Biochemist: Which surface does this 65-residue minibinder cover on its target, a DUF3168 domain-containing protein from Sphingomonas?

Target: MSSPIAAAELGIFDALSAGVTLAPVFQDVPDGTTAPIVILAELSGDPIGGKGSRSLRLSLTVTTEVWQEQRQPILDLQEEVRVAIDGRKLLVDGYEVTMISAGSEARQVGPAQYFGTSTFDGFVTPA

Starting binder: SRPRYLIRITRLKDGPEGVFRPLRSRREAIELAQEYLASGDVEPEEISILAPSAEIITAEEIRAQ

Co-folded model of the target and the binder:
Amino acid sequence: MSSPIAAAELGIFDALSAGVTLAPVFQDVPDGTTAPIVILAELSGDPIGGKGSRSLRLSLTVTTEVWQEQRQPILDLQEEVRVAIDGRKLLVDGYEVTMISAGSEARQVGPAQYFGTSTFDGFVTPA
Amino acid sequence: SRPRYLIRITRLKDGPEGVFRPLRSRREAIELAQEYLASGDVEPEEISILAPSAEIITAEEIRAQ
Repeated sequence: MSSPIAAAELGIFDALSAGVTLAPVFQDVPDGTTAPIVILAELSGDPIGGKGSRSLRLSLTVTTEVWQEQRQPILDLQEEVRVAIDGRKLLVDGYEVTMISAGSEARQVGPAQYFGTSTFDGFVTPA
Repeated sequence: SRPRYLIRITRLKDGPEGVFRPLRSRREAIELAQEYLASGDVEPEEISILAPSAEIITAEEIRAQ
């Protein structure tokens, strides 16, 4: 049986890639990439249940960046990220993954540069 | 290790054009960014580093290292 954290990352990446249309989604950003982008920045899991359990409580951070003078494009991108995974049941590699939005922030980080973070809490369990 | 530190260069003089440059460590990213700044290739507002933790390291911080 595959690793639960690896299954969760694959399922989340696939869901983000399928649901986000405004930017490419990366786990690792290729050299020379330009904005807009979405990055699966961090995924961590804490064991839940007794010894031998493969279930994890998950924490996910997704980052977004656009190179625009206006704020609305980063907000639109963050909404696509949220809709792609919030409250969805993802089935992957014999696991079930569920992520719930825990909030998002966007801020201007340069004259034509907005950066956002979106956080999710969730679980991965054998299906 | 994977190159998870991103130097972000956004050149402002000809409109917002830019690139991400991946580096494997914080030290490597800071050292290269310092070279960009020292050579005059970029202005301070045109460069920063995005860490895997989502921290943004500014040109001010880069120069302070």

Structural biologist: It covers several strands and their adjoining loops, where hydrophobic side chains lie beside the target's acidic Asp28, Asp31 and Glu65. All structures and binding outcomes here are computed, not measured. Each variant is built on and compared with the reference, the best design so far.

Biochemist: Binder Arg8, in the first strand, forms a salt bridge with target Glu65. Does R8H raise binding?

Structural biologist: It doesn't; predicted binding drops sharply. The binder can't be placed reliably, perhaps because an aromatic ring fits poorly where flexible arginine sat.

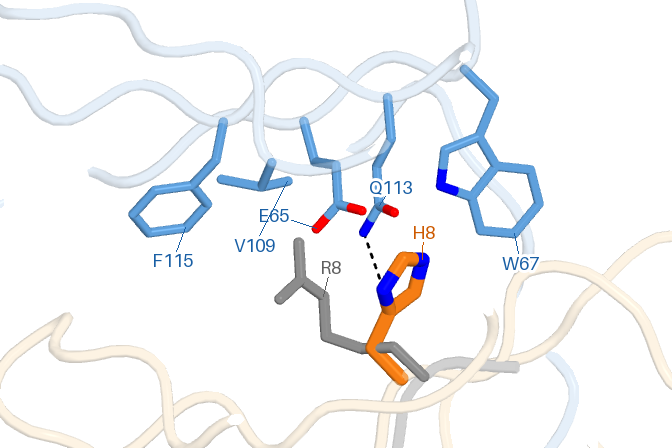
R8H near target Glu65 and Trp67, with the old side chain gray, the new one orange and target residues blue. In every panel, a dashed line is a polar contact in that particular model; some don't hold up in repeat predictions, and the text doesn't count them.

Biochemist: Binder Phe20, in the second strand, makes backbone hydrogen bonds with target Gly32 and Thr33 and lies against Thr33, Thr34, Ile37, Glu65 and Trp67. Binder Ala54 grazes target Phe115. With F20S and A54D, would binding get stronger?

Structural biologist: No, it is expected to weaken greatly, and no dependable pose emerges. Losing the ring's packing is a plausible cause, but the two substitutions can't be separated.

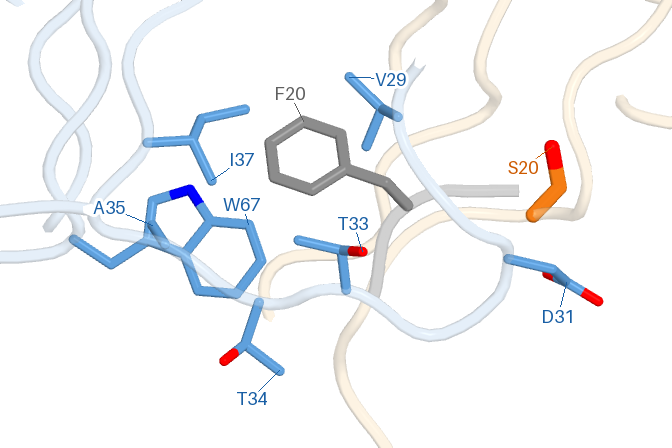
F20S, overlaid on the reference pose, near target Thr33, Ile37 and Trp67.

Biochemist: Binder Ile56, in the fourth strand, rests on target Val109 and Phe115. What is the predicted effect of I56Y?

Structural biologist: Negligible. Tyrosine keeps both contacts and hydrogen-bonds to target Glu65, a bond that may only repay the cost of displacing water.

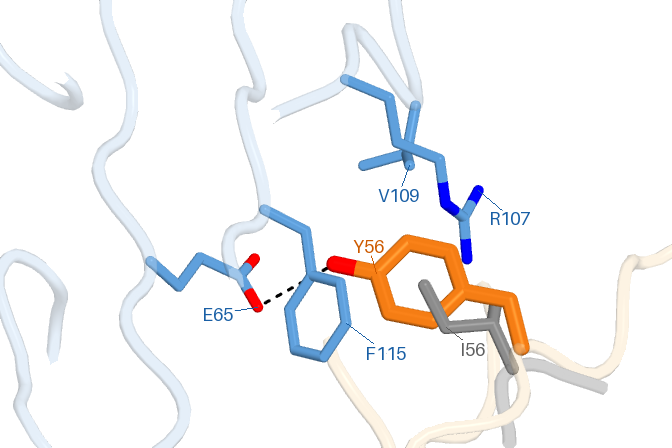
I56Y beside target Glu65, Val109 and Phe115.

Biochemist: Binder Gly18, in a loop, brushes target Thr33, Thr34 and Trp67. How does G18M change affinity?

Structural biologist: Predicted affinity falls. Methionine reaches target Ala35, Glu65, Trp67 and Gln113, but binder Phe20 loses target Trp67, and binder Pro16 loses target Ala112. The added bulk may displace existing packing.

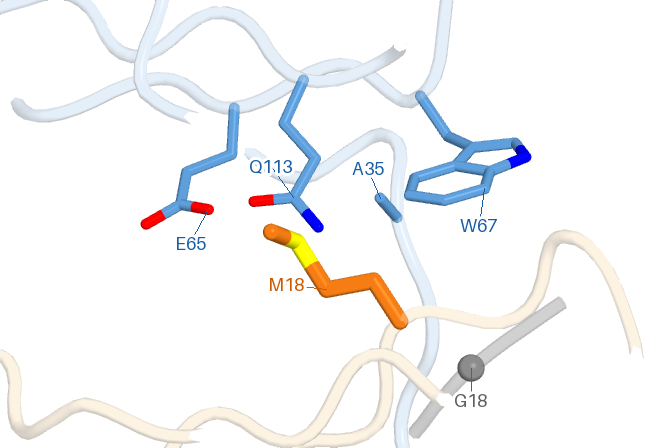
G18M among target Ala35, Glu65, Trp67 and Gln113.

Biochemist: Back to binder Ile56, on target Val109 and Phe115. Tell me what I56T does to affinity.

Structural biologist: Leaves it about unchanged in the prediction. The smaller threonine only skims target Arg107 and Val109, suggesting that close packing here contributes little.

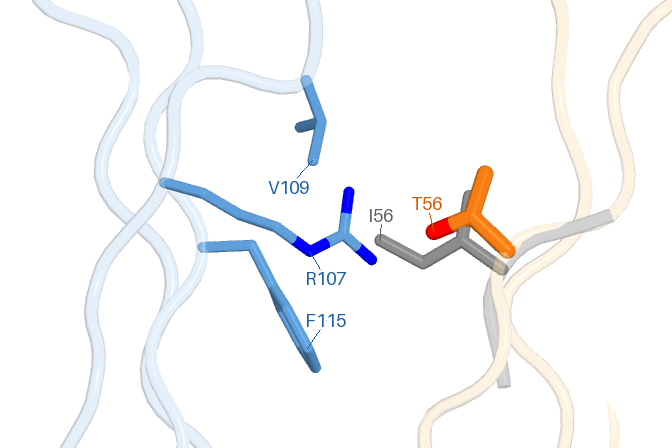
I56T near target Arg107, Val109 and Phe115.

Biochemist: Binder Arg8 pairs with target Glu65, and the binder's loop residue Pro52 grazes target Ala41 and Glu42. Does R8Y with P52I raise binding?

Structural biologist: It doesn't; computed binding is far lower, with no trustworthy placement. An aromatic ring may again suit position 8 poorly, though replacing the proline could also disturb its loop.

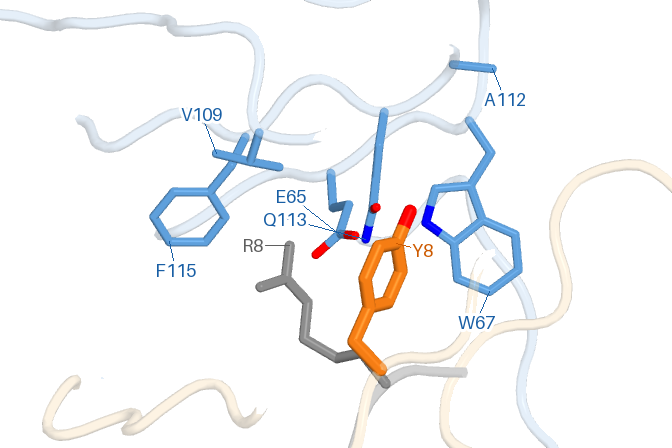
R8Y, overlaid on the reference pose, near target Glu65, Trp67 and Phe115.

Biochemist: Binder Val19, in the second strand, contacts target Gly32, while binder Asp41, in a loop, has no steady partner. Would V19K with D41E strengthen binding?

Structural biologist: Yes, it is predicted to get stronger, and this variant becomes the reference. Lys19 keeps the same contact and Glu41 stays free. Binder Phe20 and Arg21 gain packing against target Ala35 and Asp31 respectively, while binder Leu12 and Pro16 leave target Pro111 and Ala112. Positive charge may suit this acidic surface, but neither substitution can be credited alone.

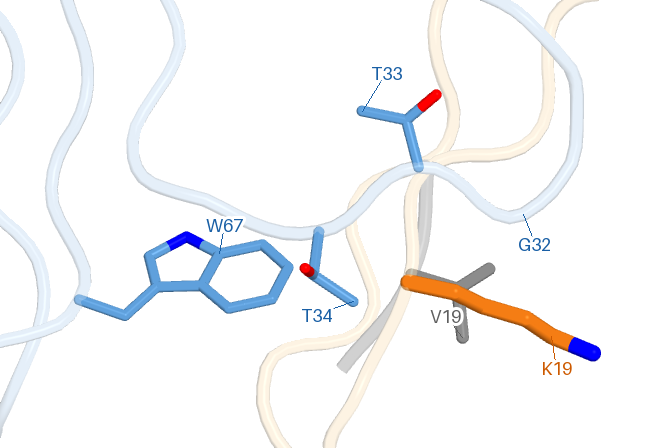
V19K beside target Gly32, Thr33 and Thr34.

Biochemist: Binder Glu17, in a loop, brushes target Thr34, and binder Phe20 nestles between that target loop and Ile37, Glu65 and Trp67. A verdict on the predicted effect of E17Q with F20Y?

Structural biologist: Decline. Tyr20 hydrogen-bonds to target Glu65 but no longer packs against Val29, and binder Gln17 has no lasting contact. The hydroxyl may be awkward to bury, although E17Q could contribute.

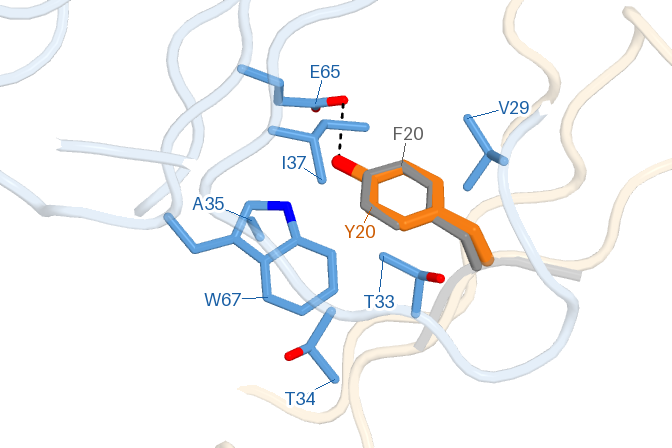
F20Y among target Val29, Ile37, Glu65 and Trp67.

Biochemist: Binder Arg8 bridges to target Glu65, and binder Lys19 touches target Gly32. How does affinity change with R8P and K19Y?

Structural biologist: Predicted affinity holds steady. Tyr19 still touches Gly32, while Pro8 only skims target Glu65, Trp67 and Gln113. The salt bridge therefore seems dispensable, unless the tyrosine compensates for it.

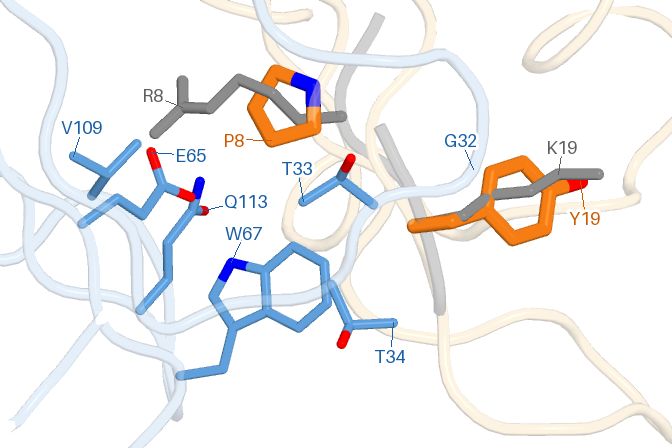
R8P and K19Y with target Gly32, Glu65, Trp67 and Gln113.

Biochemist: Binder Ile9, in the first strand, and Glu17 lightly touch target Trp67 and Thr34 respectively. Tell me what I9S with E17D does to affinity.

Structural biologist: Lowers it greatly in the prediction, leaving the pose uncertain. Such faint contacts don't explain that; possibly isoleucine supports the binder's own fold.

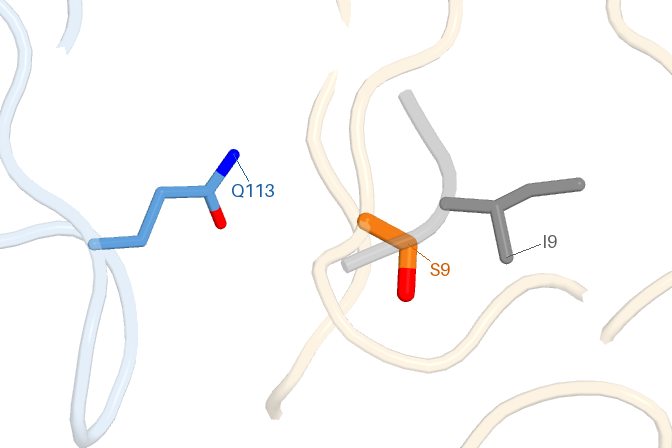
I9S near target Gln113.

Biochemist: Binder Glu46, in a loop, has no steady target contact. Does E46N raise binding?

Structural biologist: It does, as modelled, and this is the new reference. Asparagine has no steady partner either, so contacts offer no explanation. Removing a negative charge might ease repulsion from the acidic target.

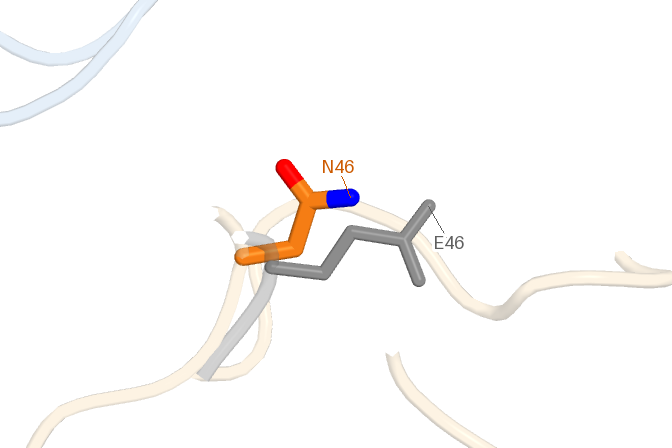
E46N, with no target residue close enough to draw.

Biochemist: Binder Phe20 still sits against target Ile37, Trp67 and their neighbours, and the binder's loop residue Glu45 leans on target Pro111. With F20Y and E45Q, would binding get stronger?

Structural biologist: No, it is predicted to weaken sharply. Tyr20 again hydrogen-bonds to target Glu65 but loses its packing against the target loop, and Gln45 merely grazes target Val109. Tyrosine looks a poorer fit than phenylalanine, though neither variant isolates it.

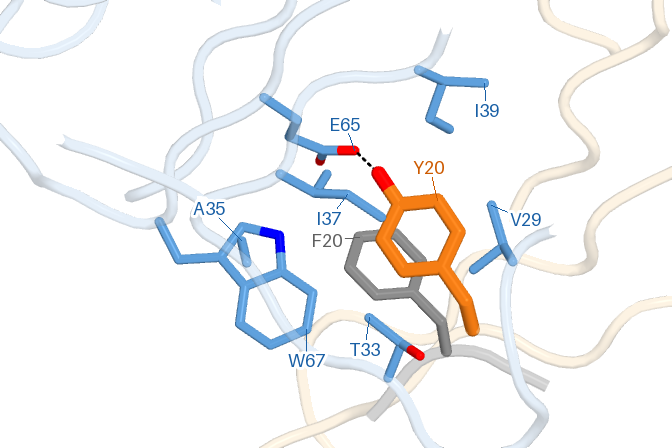
F20Y with target Thr33, Ile37, Glu65 and Trp67.

Biochemist: In a binder loop, Thr10 contacts target Trp67 and Gln113, while binder Leu12 now has no stable partner. A verdict on the predicted effect of T10P with L12F?

Structural biologist: Improvement. Both carry forward into the reference. Pro10 keeps threonine's partners and Phe12 finds none, so contacts don't explain the gain. Proline may stiffen the loop, but either substitution could be responsible.

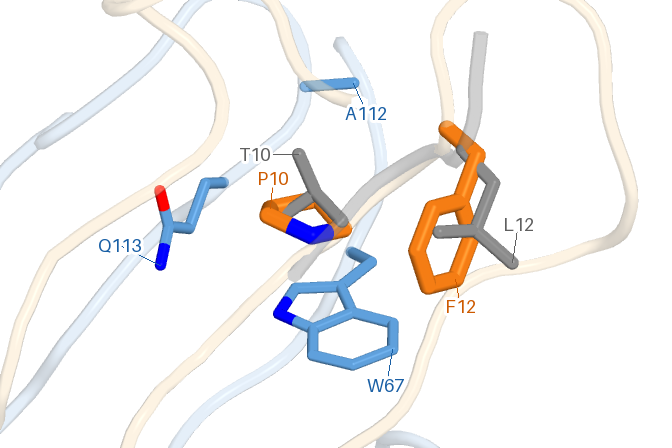
T10P and L12F near target Trp67, Ala112 and Gln113.

Biochemist: Binder Glu45 rests against target Pro111. How does E45L change affinity?

Structural biologist: Predicted affinity stays about level. Leucine makes the same contact, which suggests that it needs no charge.

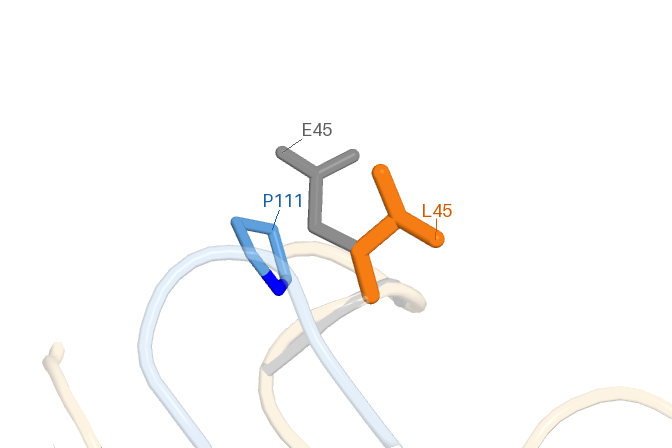
E45L beside target Pro111.

Biochemist: Binder Pro22, in the second strand, lies against target Pro30 and Asp31. Tell me what P22L does to affinity.

Structural biologist: Lowers it steeply, as computed. That packing gives way to a backbone hydrogen bond with Asp31. Proline's compact, rigid ring probably matches this target loop better.

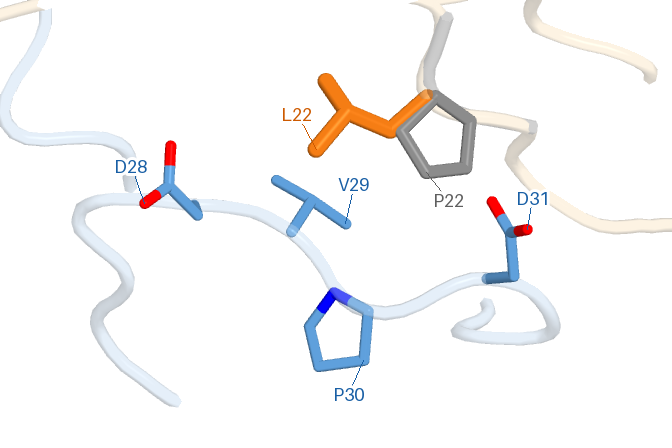
P22L near target Pro30 and Asp31.

Biochemist: Binder Leu6, in the first strand, packs against target Val29. Does L6V raise binding?

Structural biologist: It doesn't; predicted binding is much weaker, despite a new salt bridge from binder Arg2 to target Glu9. Valine hardly reaches Val29 and is probably too short to fill the space.

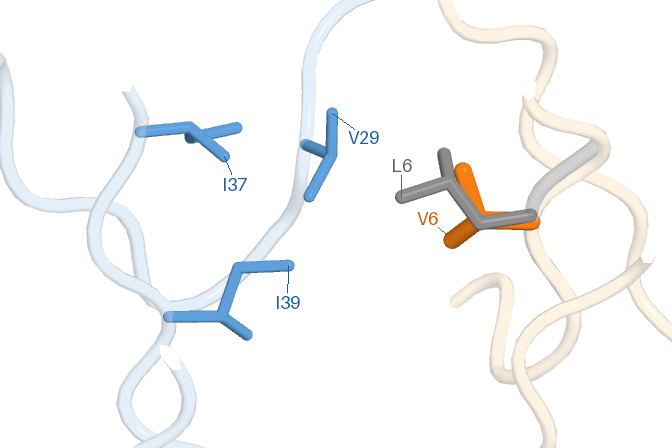
L6V near target Val29, Ile37 and Ile39.

Biochemist: Which design is best overall?

Structural biologist: The one carrying T10P, L12F, V19K, D41E and E46N, which has a confidently modelled interface and is predicted to bind far better than the start.

Final binder: SRPRYLIRIPRFKDGPEGKFRPLRSRREAIELAQEYLASGEVEPENISILAPSAEIITAEEIRAQ

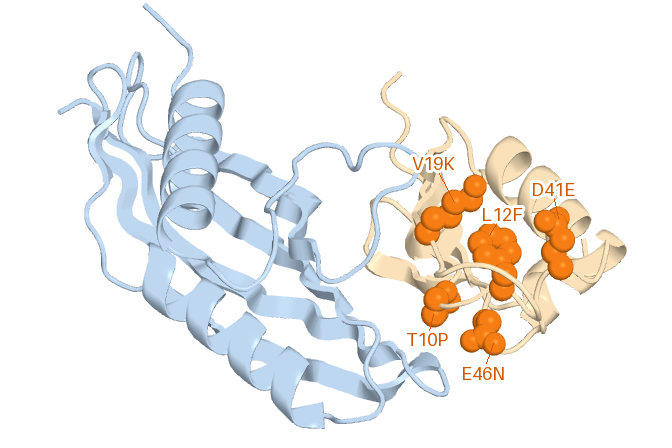
The final complex, with the target pale blue, the binder pale orange and side chains changed from the start as orange spheres.

Biochemist: So what does this target want from a binder?

Structural biologist: The predictions favor a close fit along the target loop from Val29 to Ala35. On the binder, that means leucine's reach at position 6, proline at 22, and phenylalanine at 20, whose backbone pairs with the loop while its ring meets target Ile37 and Trp67. They also favor neutral asparagine over glutamate at 46 and, as pairs, Pro10 with Phe12 and Lys19 with Glu41.

Binder position 56 tolerates tyrosine or threonine, and 45 accepts leucine. The predictions argue against aromatic rings at 8 and methionine's bulk at 18 and, less certainly, against serine at 9 or 20 and tyrosine at 20. They give no support to trading snug packing for an extra hydrogen bond.